User: The target is a RanBP2-type domain-containing protein from Fusarium, possibly just one domain of it: MAEKKPAPTIKVRDNLLYWKCNQTLQDNSTCGSFNEIKFNQCKDCKSRRGVGDDGTDAYGTKIAKLVSVNNTKGEELWQYNTEE

The starting binder is a nanobody: QVQLQESGGGLVQAGGSLRLSCAVSGIFSGIGATYWYRQAPGKQRELVAIISRLGSTHYADSAKGRFTISRDNTKNTVYLQMDNLKPEDTAVYYCNADYGGSSYWGQGTQVTVSS

Where do they meet?

Reply: The site includes the target's strand residues Tyr18, Lys20 and Gly32 to Phe34, and its loop residues Leu25, Asp27, Ser29 to Cys31, Lys43 to Cys45 and Ala58 to Gly60. Numbering is sequential along each chain, with no antibody scheme. All structures and binding changes here are computed by a model, and none is measured.

User: What happens with p.Ala33Arg in the binder's CDR1 and p.Asp98Tyr in CDR3?

Reply: Computed binding goes down sharply, and the variant has no reliable placement. In the starting design, Ala33 rests against target Gly32, while Asp98 forms a salt bridge with target Lys20 and touches Thr30. Arginine may be too long for that spot, and tyrosine gives up the negative charge, but their effects can't be separated.

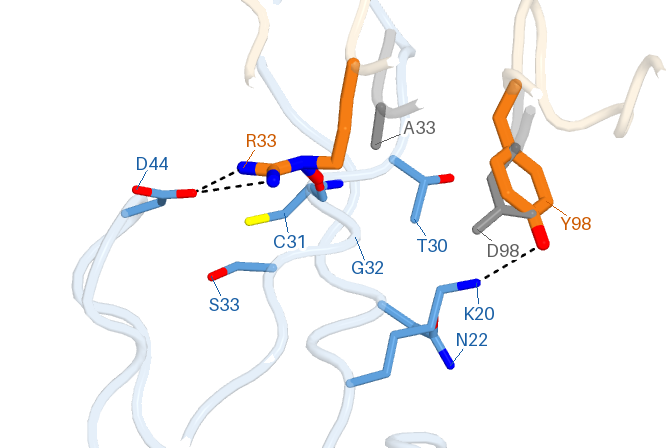
p.Ala33Arg and p.Asp98Tyr near target Lys20, Thr30 and Gly32, with old side chains gray, new ones orange and target residues blue. The close-ups each come from a single predicted structure, whose polar contacts are dashed; the discussion ignores those that don't recur across predictions.

User: What about p.Leu54Glu with p.Thr57Val, both in CDR2?

Reply: The pair comes out far behind the start in the prediction, with no dependable complex. Leu54 lies against target Leu25, Asp44 and Cys45, whereas Thr57 only grazes target Lys43. Glutamate would put a negative charge beside Asp44 and remove a hydrophobic contact, a plausible cause, though the valine may contribute.

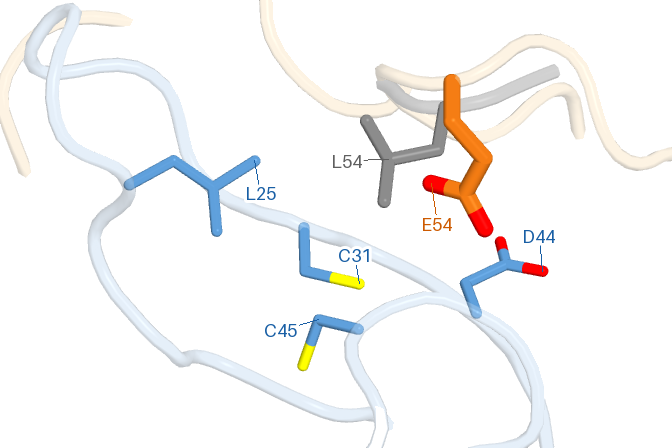
p.Leu54Glu laid onto the earlier design's pose, near target Leu25, Asp44 and Cys45.

User: And p.Arg53Gln with p.Ser56Arg, in the same loop?

Reply: This variant is predicted to bind far worse, and its position is uncertain. Arg53 forms a salt bridge with target Asp27, hydrogen-bonds to Ser29, pairs backbones with Cys31 and leans on Leu25. Ser56 hydrogen-bonds to target Asp44. Glutamine cannot supply the salt bridge, and an arginine at 56 may be too large despite a charge that suits Asp44.

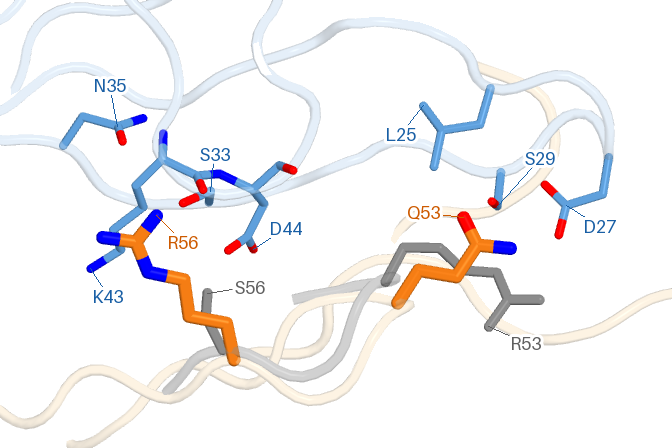
p.Arg53Gln and p.Ser56Arg laid onto the earlier design's pose, near target Leu25, Asp27, Ser29 and Asp44.

User: How does p.Ala33Pro fare by itself?

Reply: Predicted affinity rises greatly, making this the best design so far. Alanine touches only target Gly32, but proline lies along Thr30, Cys31 and Gly32. The binder's Tyr35 also gains a hydrogen bond to the backbone of target Gly32. The compact ring probably fills the space better and may stiffen CDR1. Pro33 is carried forward.

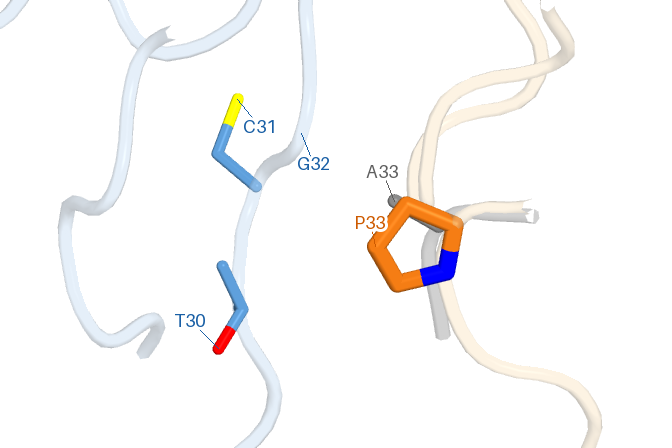
p.Ala33Pro beside target Thr30, Cys31 and Gly32.

User: What does p.Asp98Glu do on that background?

Reply: It is computed to be unfavorable, so Asp98 stays. Glutamate, one carbon longer, keeps the salt bridge with target Lys20. Elsewhere, binder Leu54 gains contact with target Cys45, Pro33 loses target Cys31, and binder Tyr35 and Tyr37 lose hydrogen bonds to the backbones of target Gly32 and Gly60. That suggests a small shift in seating, which need not be the cause.

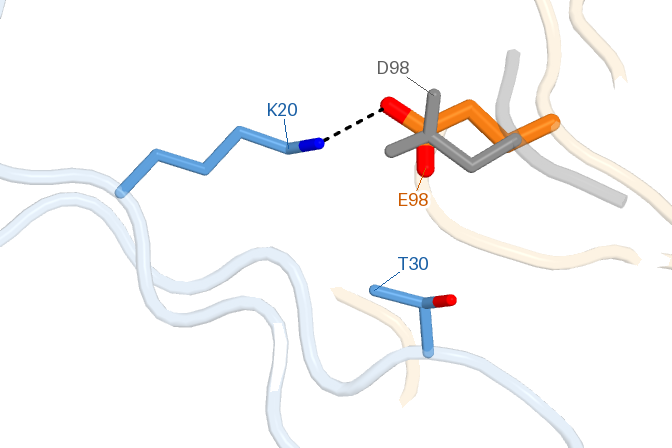
p.Asp98Glu near target Lys20 and Thr30.

User: What about p.Ile31Val, p.His58Phe and p.Ser102Gly, one in each CDR?

Reply: Computed binding is essentially unchanged, and none is kept. Binder positions 31 and 102 make no lasting target contact before or after. His58 touches target Tyr18, and phenylalanine reaches Phe34 as well. Binder Leu54 picks up target Cys45, and Asp98 picks up Thr30, but these additions bring no net gain.

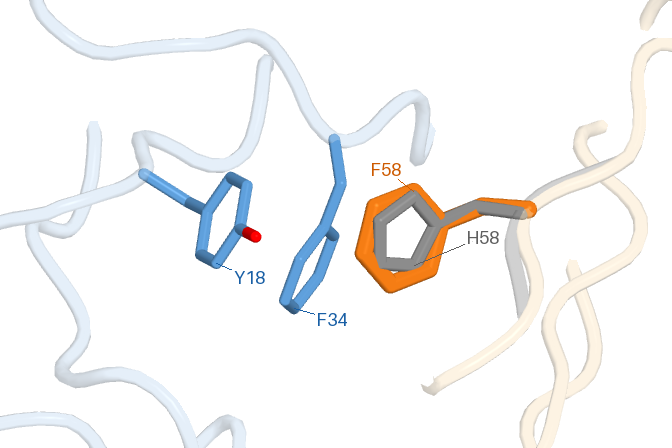
p.His58Phe beside target Tyr18 and Phe34.

User: And p.Gly100Leu in CDR3?

Reply: It comes out behind the best design so far in the prediction. Neither residue holds a contact with the target. Binder Leu54 gains target Cys45, but Pro33 loses Cys31, and Tyr35 loses both its contact with target Phe34 and its hydrogen bond to Gly32. Any effect is probably indirect, since glycine allows backbone shapes that leucine resists.

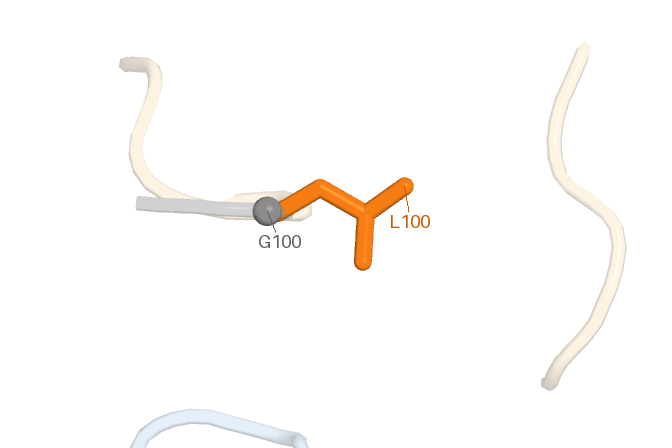
p.Gly100Leu, with no target residue close enough to be drawn.

User: How do p.Pro33Thr, p.Leu54Val and p.His58Trp do together?

Reply: Predicted affinity falls. Thr33 hydrogen-bonds to the backbone of target Cys31 and still touches Gly32, but gives up Thr30. The shorter Val54 keeps target Asp44 and loses Leu25, while Trp58 meets target Tyr18 as histidine does. Binder Ser52 also loses target Ser33 and its hydrogen bond to Asp44, and Tyr35 loses Lys20. The fit looks looser, though no single substitution can be blamed.

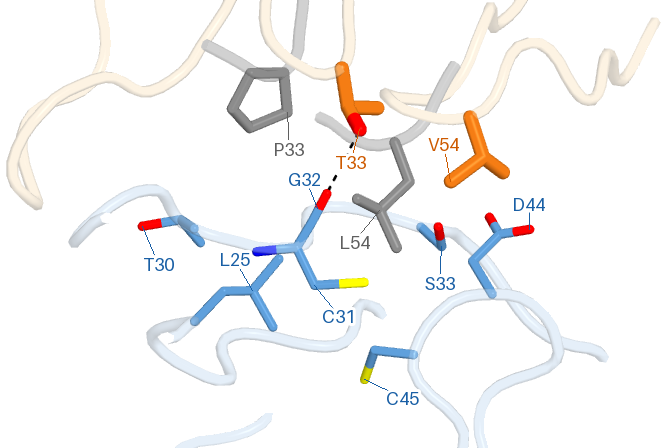
p.Pro33Thr and p.Leu54Val near target Leu25, Thr30, Cys31, Gly32 and Asp44.

User: What about p.Ile31Val alone?

Reply: It comes out level in the prediction and isn't adopted. Neither side chain settles against the target, so trimming a carbon plausibly matters little. The only contact gained is between binder Leu54 and target Cys45.

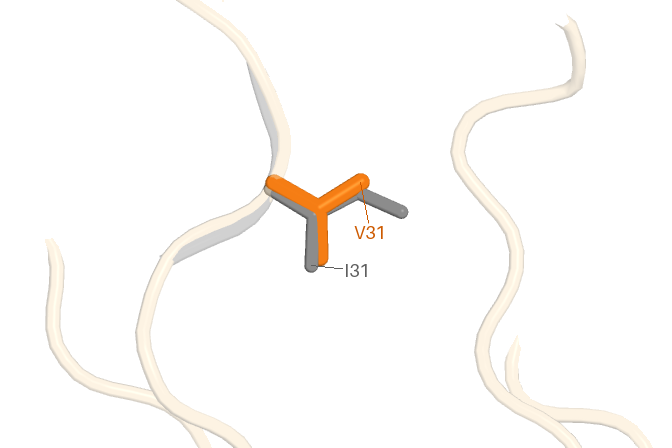
p.Ile31Val, with no target residue near enough to be drawn.

User: And p.Phe28Thr in CDR1 combined with p.Gly100Leu?

Reply: The variant is predicted to bind worse. Binder position 28 has no stable target contact either way, and Leu100 merely brushes target Asn28. Again Pro33 loses target Cys31, and Tyr35 its hydrogen bond to Gly32. The result resembles that of p.Gly100Leu alone, so it says little about the threonine.

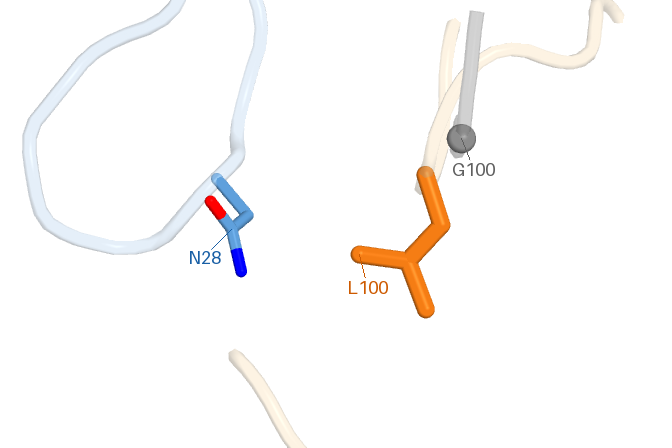
p.Gly100Leu near target Asn28.

User: What does p.Ser52Tyr do in CDR2?

Reply: Computed binding goes down steeply, and no trustworthy arrangement emerges. Ser52 sits against target Ser33 and hydrogen-bonds to Asp44. Tyrosine also has a hydroxyl, but at the far end of a bulky ring, so it probably can neither fit nor make the same bond.

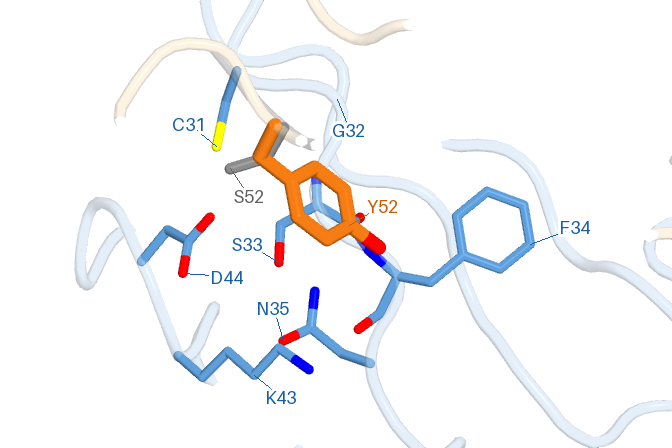
p.Ser52Tyr laid onto the earlier design's pose, near target Ser33, Phe34 and Asp44.

User: And p.Tyr35Asp in CDR1 together with p.Ser52Tyr?

Reply: This is computed to be strongly unfavorable, again without a reliable complex. Binder Tyr35 lies against target Lys20 and Phe34 and hydrogen-bonds to the Gly32 backbone. Aspartate might attract Lys20, but it lacks the ring and the reach. It doesn't rescue Tyr52, which is damaging enough alone to hide the aspartate's own effect.

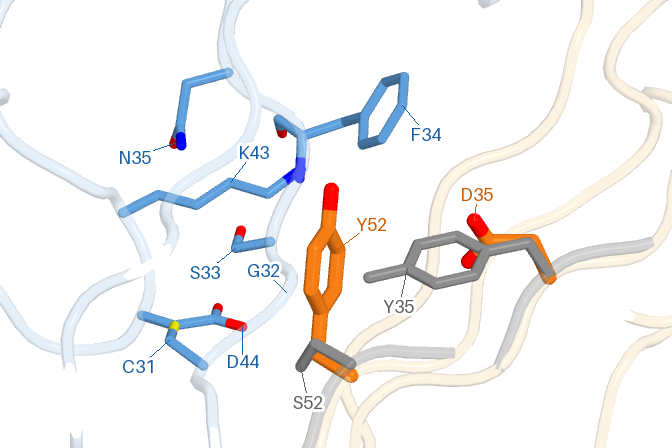
p.Ser52Tyr and p.Tyr35Asp laid onto the earlier design's pose, near target Gly32, Ser33, Phe34 and Asp44.

User: What happens when p.Ile31Val and p.Asp98Glu are combined?

Reply: The pair comes out ahead in the prediction and becomes the best design so far, with both substitutions kept. Val31 now grazes target Ser29, and Glu98 retains the Lys20 salt bridge. Binder Ser56 gains a hydrogen bond to target Ser33, and Leu54 touches Cys45. Meanwhile Pro33 loses target Cys31, and Tyr35 loses Lys20 and its bond to Gly32.

Separately, the valine is neutral and the glutamate unfavorable, and the contacts don't clearly explain the reversal. Similar losses at Pro33 and Tyr35 appear in variants predicted to bind worse, so they alone can't decide the outcome.

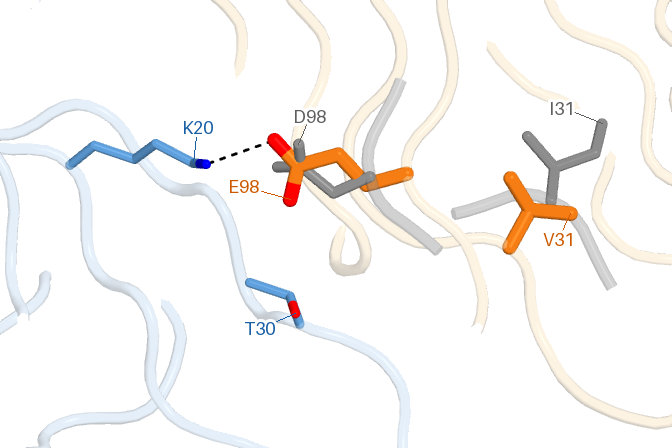
p.Asp98Glu and p.Ile31Val, with target Lys20 and Thr30.

User: What about adding p.Thr34Met in CDR1, p.His58Phe in CDR2 and p.Ser103Gly in CDR3?

Reply: Predicted affinity rises, and all three are carried forward in the best design so far. Binder positions 34 and 103 have no persistent target contact in either form. His58 touches target Tyr18 and Phe34 here, and Phe58 extends that to Tyr59 and Gly60. A nonpolar ring plausibly suits this aromatic patch. However, Phe58 also appears in an earlier neutral variant and is never tested alone, so the gain belongs to the group.

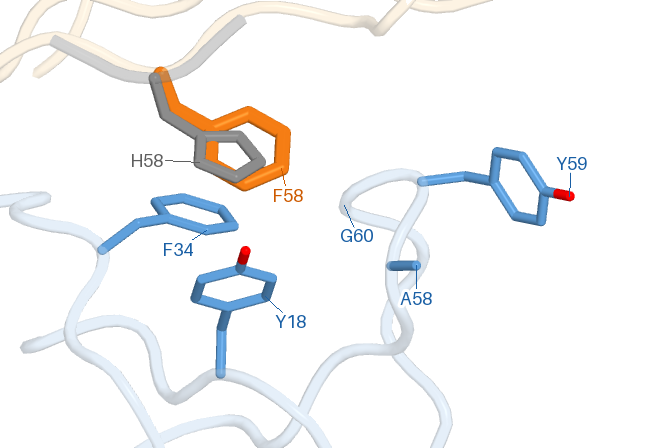
p.His58Phe among target Tyr18, Phe34, Ala58, Tyr59 and Gly60.

User: How do p.Ile50Thr and p.Leu54Phe in CDR2 fare with p.Glu98Gly?

Reply: Computed binding goes down a long way, so none is kept. Gly98 loses the salt bridge with target Lys20. Thr50 still touches target Phe34, though with less hydrophobic surface, and Phe54 keeps Leu25 and Asp44 but loses Cys45. Binder Pro33 loses target Thr30, and Ser52 loses Gly32 and Ser33.

Binder Tyr35 gains a hydrogen bond to target Lys20, and framework-side residues Leu47 and Ala60 gain target Gly60 and Tyr59, without compensating. The missing charge is a likely contributor, but it isn't isolated.

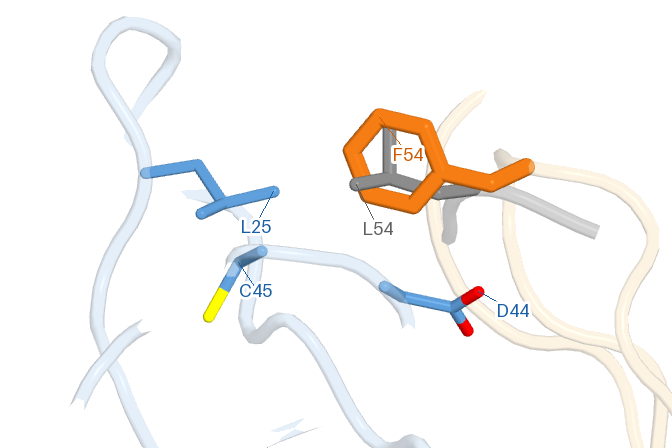
p.Leu54Phe near target Leu25, Asp44 and Cys45.

User: And p.Pro33Leu, p.Ile50Val and p.Ser56Leu?

Reply: They come out far behind in the prediction, with no convincing placement. Pro33 rests on target Thr30 and Gly32, Ile50 on Phe34, and Ser56 hydrogen-bonds to target Ser33 and Asp44. Leucine may crowd position 33 and cannot make those side-chain bonds at 56, while valine shortens the reach toward Phe34. Any of these could contribute.

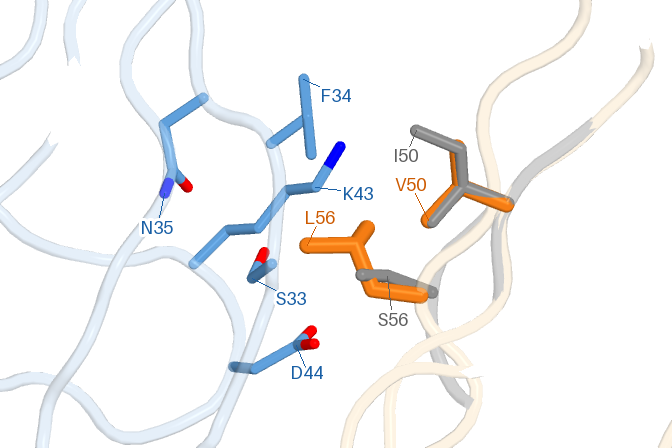
p.Ser56Leu and p.Ile50Val laid onto the earlier design's pose, near target Ser33, Phe34 and Asp44.

User: Which design is best overall?

Reply: It is the one carrying p.Ile31Val, p.Ala33Pro, p.Thr34Met, p.His58Phe, p.Asp98Glu and p.Ser103Gly, which has a confidently modelled interface and is predicted to bind far better than the start: QVQLQESGGGLVQAGGSLRLSCAVSGIFSGVGPMYWYRQAPGKQRELVAIISRLGSTFYADSAKGRFTISRDNTKNTVYLQMDNLKPEDTAVYYCNAEYGGSGYWGQGTQVTVSS

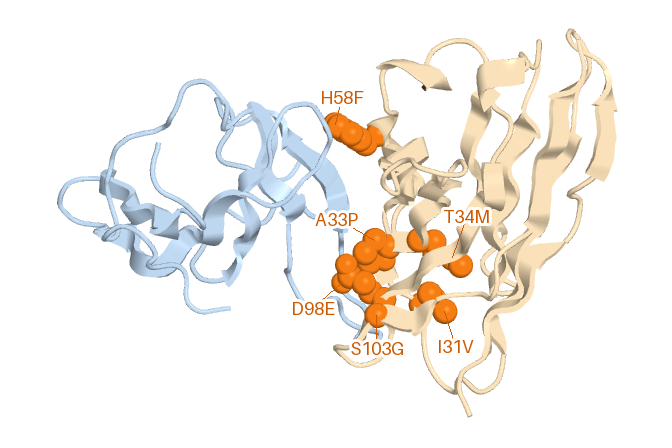
The whole final complex, with the target pale blue, the binder pale orange and side chains that differ from the start as orange spheres.

User: What does this target want from a binder?

Reply: The predictions favor proline at binder position 33, against target Thr30 and Gly32, the clearest gain from a single substitution. CDR2 carries most of the interface. It has small hydroxyl side chains at 52 and 56 for target Ser33 and Asp44, arginine at 53 for Asp27, and leucine at 54 for Leu25 and Cys45. Ile50 and Phe58 offer nonpolar surfaces to target Phe34 and its aromatic neighbors. An acid at binder 98 pairs with target Lys20, with aspartate or glutamate preferred depending on the background.

The predictions disfavor tyrosine at binder 52 and leucine at 100. On weaker evidence from combined substitutions, they also disfavor large side chains at 33 or 56, an acid at 54, and losing the charge at 53 or 98.